The binder covers a patch of β-strands and adjoining loops and helices on a TF-B3 domain-containing protein from Theobroma cacao, where acidic and basic side chains surround a few hydrophobic ones. It is a 74-residue minibinder that faces this patch with its second and fourth helices. Every structure and binding outcome here is computed, and none is measured.

Target: MREVFVKKVSTVKDKEKGLRISSKEGNLDLLPKGNCELRVQSESGELDLELIQADGDSCIIRGKGWRDFIRHYDLGATVTLYLDDNGSYKLQAGI

Starting binder: SIPELVNQFVSPESQELFYLALEKAKTNPEYKKLMDQLISILYKMGGGSEEEQKKLKKEYDKVYSKVAELHYND

Modelled complex:
């Protein structure tokens, strides 16, 4: 299982508008190219996240699935996305 | 119609931002400029072949990313 990104959710904006991930904060080559829906497994069950390519070798993880996941966690939580050997994504959060 | 084109060409996950940005475009020129481009592309997709739609989807995605960036920074 490989880490795709690890990032702290620091602001209400991160929870409401999405989490921006730069190439410095993760191995973005492990994500699909282009804009797409990203299916993830989580403690909240299976979710669809909106993956958006953004400026500066970055992406934004957002949408209803993101908000449904992250609303269970307080600001300061660290979000980790994993890619397993089967090509499935797993999303986790914790302090 | 725009709702029909959105249903046909825009994923359910992307529709929320589309309509939010369309509402913001009523009073915000930056949103207006980008949303006019998205709407123009959707109309072209509705009248195009499958091959034209694939090319236009790439253009759509580039403009949509700018809308998402604008929203994120808003």

Each variant is made from, and compared with, the parent sequence, meaning the best design so far.

## Lysine at 69

What does E69K, in helix 4, do to binding? It is unfavourable: predicted binding suffers. Glu69 forms a salt bridge with the target's Arg20, whereas the lysine variant has no reliable pose. A positive charge beside that arginine is probably repelled.

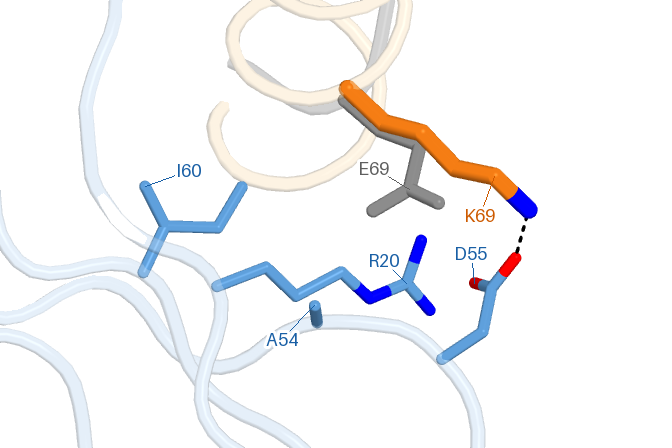
E69K near the target's Arg20 and Asp55, with the old side chain gray, the new one orange and target residues blue. Each close-up shows one of several predicted models, with close polar atoms joined by dashes; a bond that most other predictions lack is treated as absent in the text.

## Lysine at 15

Is binding gained or reduced with Q15K, in helix 2? Neither; the prediction is about the same. Neither side chain touches the target steadily, which likely explains the indifference.

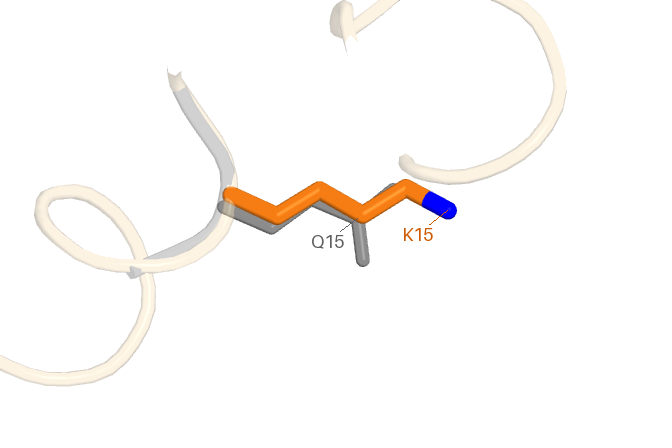
Q15K, with no target residue close enough to draw.

## Glutamate at 61

Does D61E, in helix 4, cost us anything? No, predicted binding holds. Like aspartate, glutamate rests against the target's Asn35 and makes a backbone hydrogen bond to it. The longer side chain adds its own hydrogen bond, to no evident benefit.

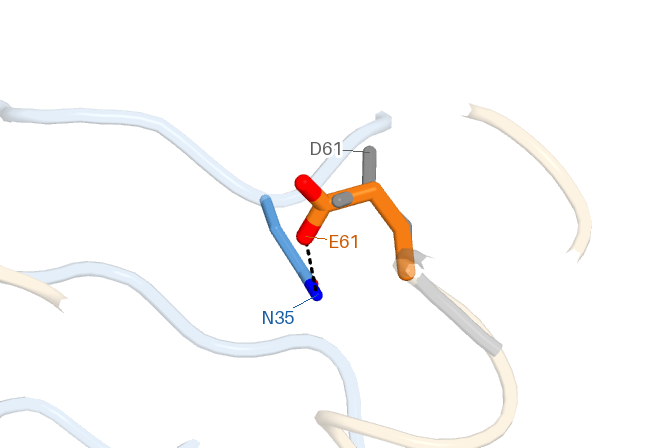
D61E beside the target's Asn35.

## Isoleucine at 72

Would Y72I, in helix 4, improve our hit? No, it is a large predicted setback. Tyr72 lies against the target's Lys13, Lys17, Gly18, Arg20 and Ile60, and with isoleucine no dependable pose emerges. A shorter, branched side chain probably cannot cover what the flat ring does.

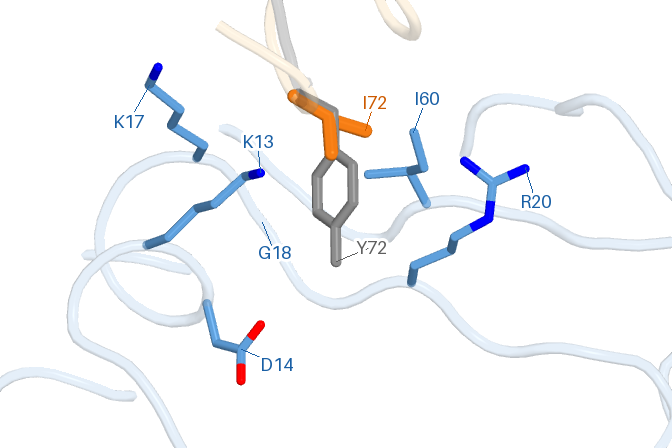
Y72I laid onto the parent's pose, with the target's Lys13, Lys17, Arg20 and Ile60.

## Isoleucine at 68

Is the A68I variant, also in helix 4, worse than the parent sequence? No, it is about equivalent in prediction. Alanine touches the target's Ile52, and isoleucine reaches Arg62 as well. There seems to be room here, though this extra bulk earns nothing.

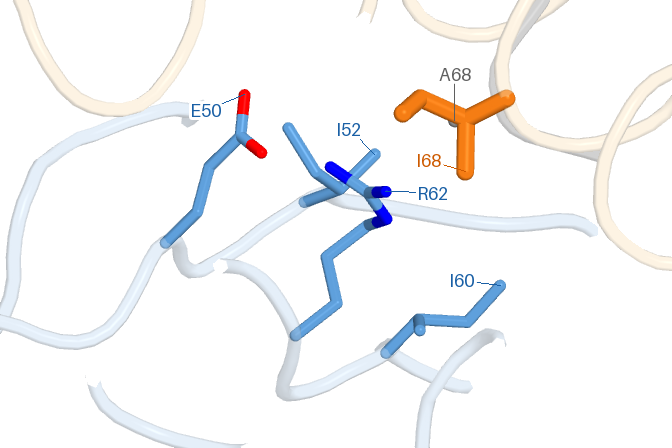
A68I near the target's Ile52, Ile60 and Arg62.

## Glutamate at 17

Would you keep L17E, in helix 2, or drop it? Keep it; predicted binding improves. Leucine leans on the target's Arg62. Glutamate preserves that contact and adds a salt bridge to Arg67, which may outweigh its closeness to the target's acidic Glu50. The binder's Tyr64 also gains a hydrogen bond to Arg62. This variant becomes the parent sequence.

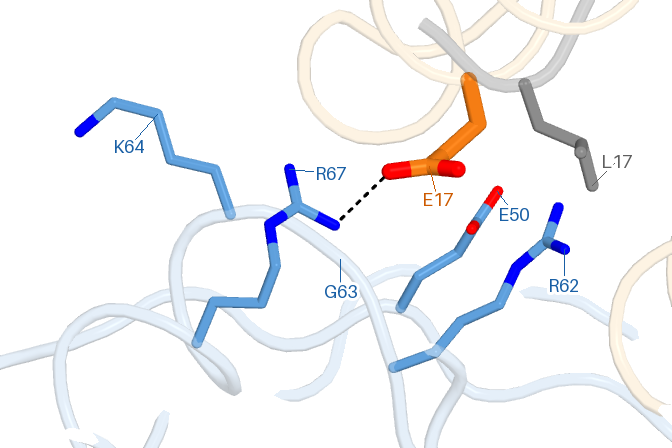
L17E among the target's Glu50, Arg62 and Arg67.

## Valine at 13

What effect does E13V, in helix 2, have? A very favourable one: predicted binding improves greatly. The binder's Glu13 makes hydrogen bonds, but presses its charge against the target's Glu37, Asp48 and Glu50. Valine gives up those bonds and nestles against the same residues and Leu49. Relief from repulsion is the likely gain, and we carry the swap forward.

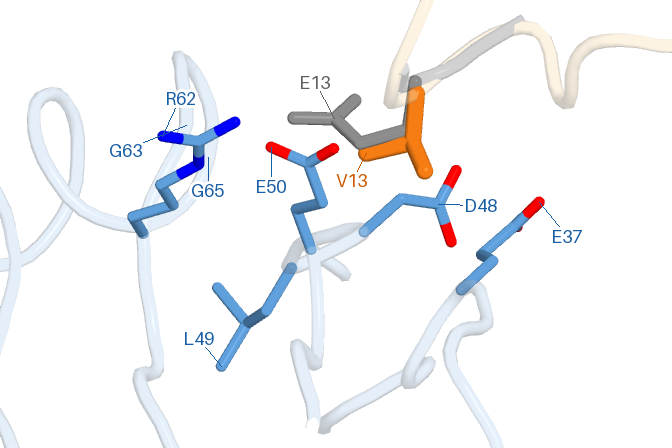
E13V against the target's Glu37, Asp48, Leu49 and Glu50.

## Positions 16, 72 and 74

Is binding gained or reduced with E16W, Y72R and D74E? Sharply reduced, by prediction, with no trustworthy pose. In the parent sequence, Glu16 in helix 2 pairs with the target's Arg67, Tyr72 sits against Lys13, Arg20 and Ile60, and the terminal Asp74 bonds through its backbone to Lys17. Arginine among those basic residues is a suspect, but the swaps cannot be judged separately.

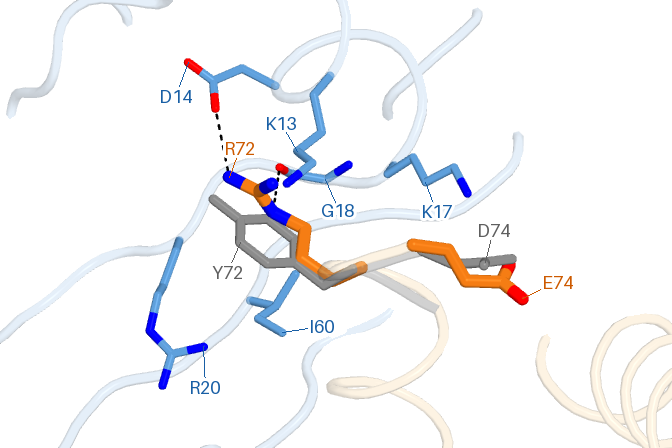
Y72R and D74E near the target's Lys13, Lys17 and Arg20.

## Positions 17, 64 and 69

Do E17Q, Y64L and E69M together cost us anything? No, modelled binding holds. Gln17 stays on the target's Arg62 but loses the salt bridge to Arg67. In helix 4, Leu64 trades hydrogen bonds to Glu50 and Arg62 for contact with Asn35, still touching Ile52. Met69 lies along Arg20 without pairing charges. Those polar links appear dispensable, though losses and gains may cancel.

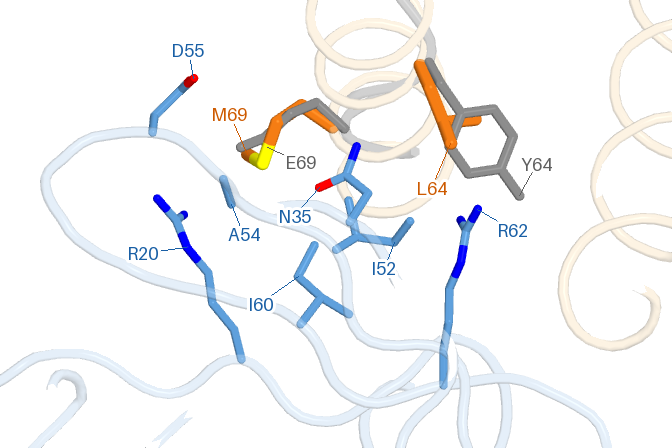
E69M and Y64L with the target's Arg20, Asn35, Ile52 and Asp55.

## Positions 13, 17 and 65

Would V13Y, E17W and S65W improve our hit? No, they are a major predicted setback, leaving the pose uncertain. Large rings replace Val13 at the target's acidic cluster, Glu17 at Arg62 and Arg67, and Ser65, which hydrogen-bonds from helix 4 to Asn35 and the Gln53 backbone. Crowding is plausible at any of these sites.

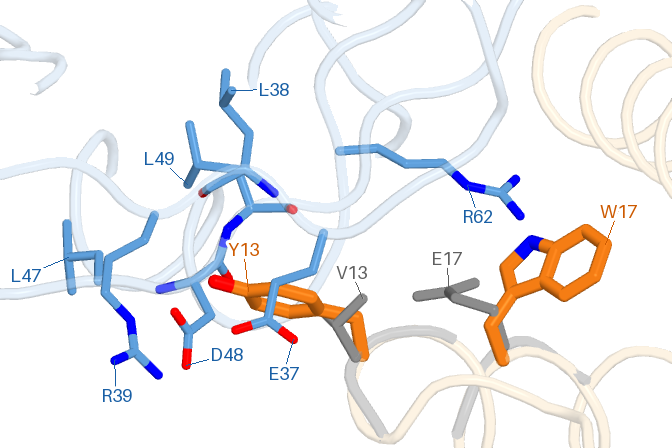
V13Y and E17W laid onto the parent's pose, near the target's Glu37, Asp48 and Arg62.

## Positions 13, 64 and 72

Is the variant with V13F, Y64I and Y72K worse than the parent sequence? Yes, it is predicted to be far worse, and no pose is convincing. It enlarges Val13, removes Tyr64's hydrogen bonds to the target's Glu50 and Arg62, and puts lysine by the target's Lys13 and Arg20. Losing Tyr72 might suffice, given Y72I, but nothing here isolates it.

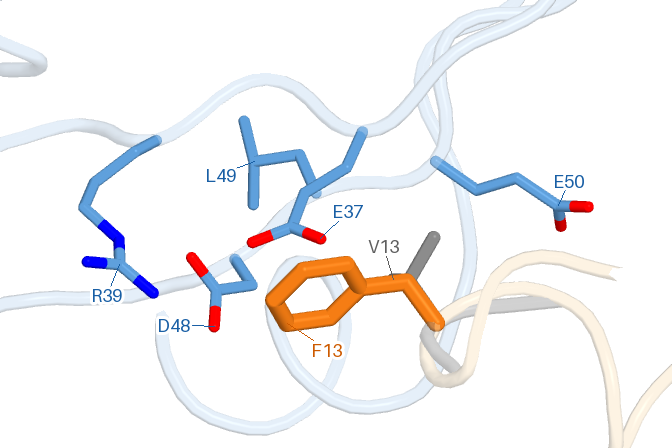
V13F laid onto the parent's pose, by the target's Glu37, Asp48 and Glu50.

## Positions 13, 14 and 17

Would you keep V13S, S14K and E17Q, all in helix 2? Drop them; predicted binding suffers badly, and the pose is unresolved. Serine offers less nonpolar surface than Val13, while lysine replaces Ser14, a hydrogen-bond partner of the target's Glu50. E17Q is tolerated in other company, so suspicion leans toward the first two swaps.

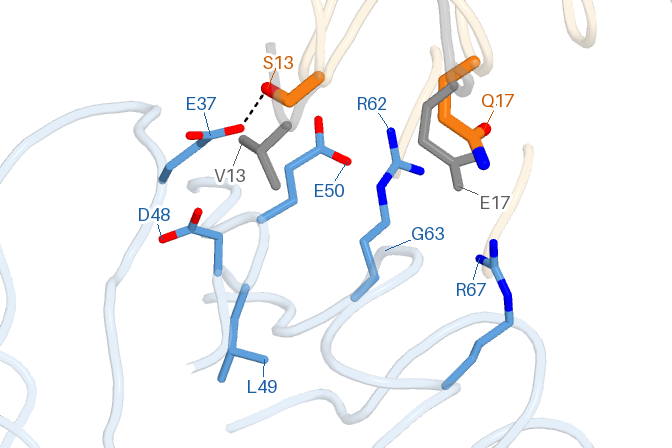
V13S and E17Q near the target's Glu37, Glu50, Arg62 and Arg67.

## Tyrosine at 71

What does H71Y, late in helix 4, do to binding? It is neutral: computed binding barely moves. Either ring rests on the target's Lys17, and the hydrogen bond there uses the binder's backbone, so the ring's identity may matter little.

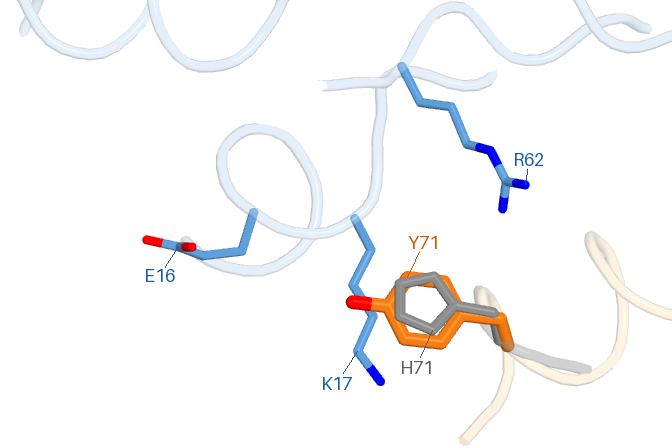
H71Y beside the target's Lys17.

## Position 61 revisited

Is binding gained or reduced with D61E in the present parent sequence? Reduced, the prediction says. Glutamate again hydrogen-bonds to the target's Asn35 but now loses the packing there. The binder's Val13 also leaves Leu49, and Tyr72 stops packing against the target's Lys13. These shifts may contribute, but do not clearly explain why a once harmless swap now hurts.

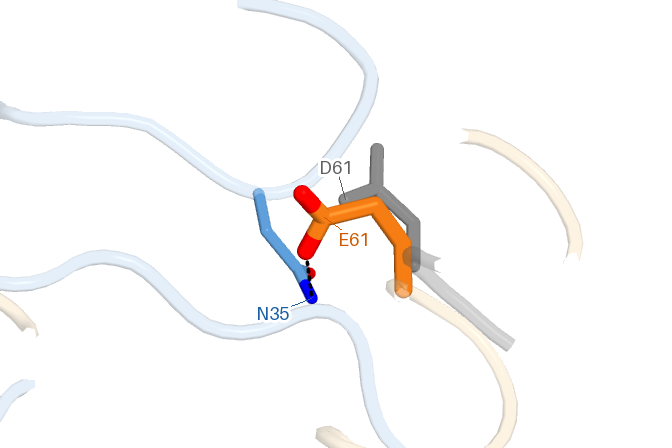
D61E with the target's Asn35.

## Positions 11, 14 and 69

Do S11A, S14K and E69S cost us anything? Yes, much predicted binding is lost, along with any credible pose. Ser11, in a loop, has no steady contact, whereas Ser14 bonds to the target's Glu50 and Glu69 to Arg20. Both variants containing S14K fare badly, which implicates it without proof.

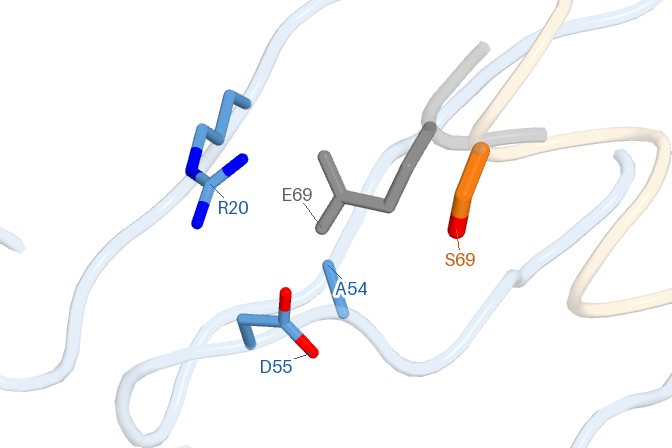
E69S near the target's Arg20, Ala54 and Asp55.

## Phenylalanine at 14

Would S14F improve our hit? No, it is a lateral move in the prediction. The hydrogen bond to the target's Glu50 gives way to a ring lying on Cys36, Glu50 and Ile52. Packing may compensate for the bond, so size alone seems an unlikely objection to lysine here.

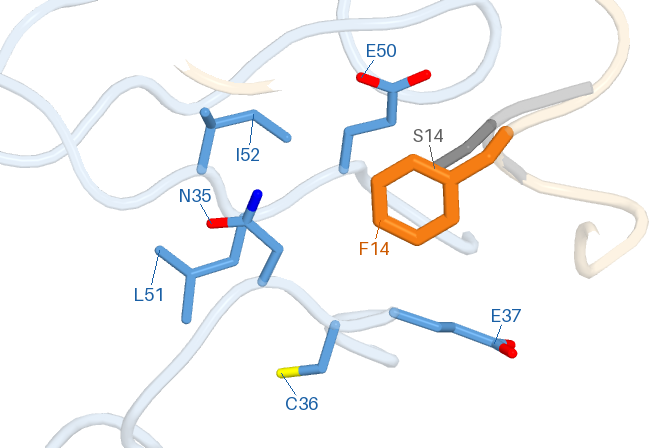
S14F against the target's Cys36, Glu50 and Ile52.

## Positions 17, 64 and 68

Is the variant with E17L, Y64W and A68W worse than the parent sequence? No, it is predicted to be better, and it becomes the new parent. Leu17 gives up the salt bridge to the target's Arg67 but stays on Arg62. Trp64 retains the hydrogen bond to Glu50 and contact with Ile52, losing the bond to Arg62.

Where Ala68 touches only Ile52, Trp68 spreads across the target's Gly18, Arg20, Ile52, Ile60 and Arg62 and hydrogen-bonds to the Lys17 backbone. Elsewhere, the binder's Lys57 gains a bond to Asn35, while Asp61 and Ser65 lose theirs. The broad ring at 68, reaching further than isoleucine, is an attractive explanation, but the credit belongs to the swaps jointly.

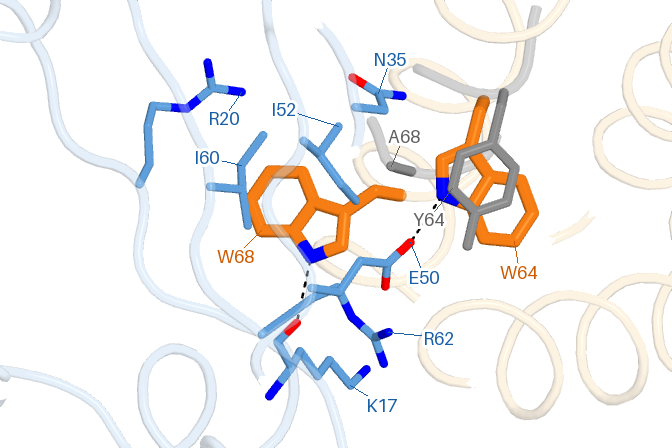
A68W and Y64W with the target's Lys17, Arg20, Glu50, Ile52, Ile60 and Arg62.

## Threonine at 69

Would you keep E69T or drop it? Either way; predicted binding hardly shifts, so the parent sequence stays. Threonine loses the salt bridge to the target's Arg20 and makes no steady contact. That suggests lysine's trouble here is its added charge more than the missing bridge.

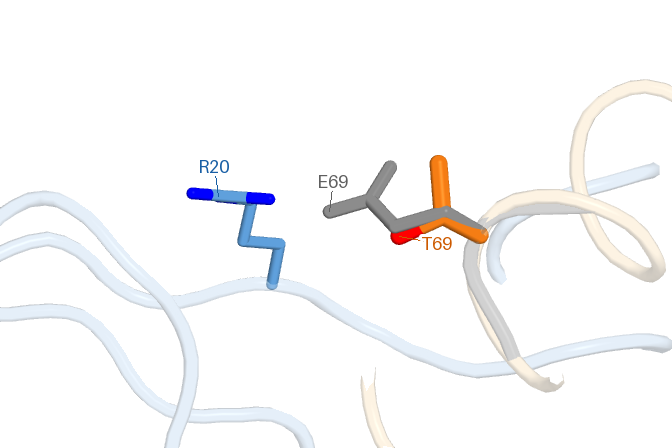
E69T near the target's Arg20.

## What this target wants

The best design overall carries E13V, Y64W and A68W, with position 17 back at leucine. Its modelled interface is confident, and it is predicted to bind far better than the start.

Final binder: SIPELVNQFVSPVSQELFYLALEKAKTNPEYKKLMDQLISILYKMGGGSEEEQKKLKKEYDKVWSKVWELHYND

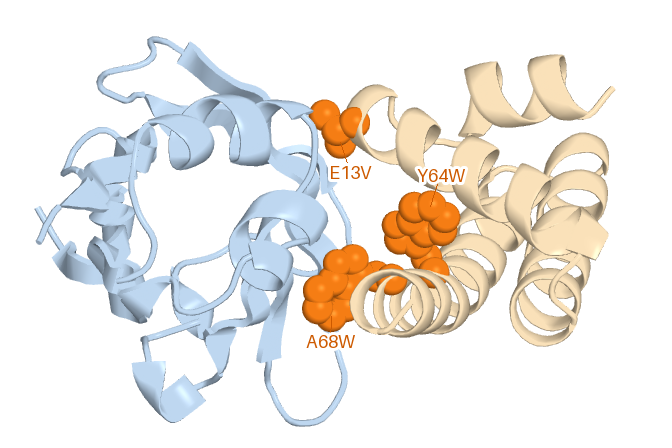
The final complex, target pale blue and binder pale orange, with side chains that differ from the start as orange spheres.

On helix 2, the predictions favor a compact nonpolar residue at 13, with valine facing the target's Glu37, Asp48 and Glu50. Position 14 accepts serine or phenylalanine. Glu16 pairs with the target's Arg67, and leucine or glutamate at 17 can cover Arg62, depending on the background.

On helix 4, they favor aromatic coverage: tryptophans at 64 and 68, introduced together, over the target's Ile52, Ile60 and neighbouring arginines, and tyrosine at 72 beside its Lys13 and Asp14. Aspartate is the safer choice at 61, while the salt bridge from 69 appears optional.

They argue against glutamate at 13, lysine at 69 and replacing Tyr72. Large rings or serine at 13 and lysine at 14 also look risky, though that evidence comes only from combined swaps.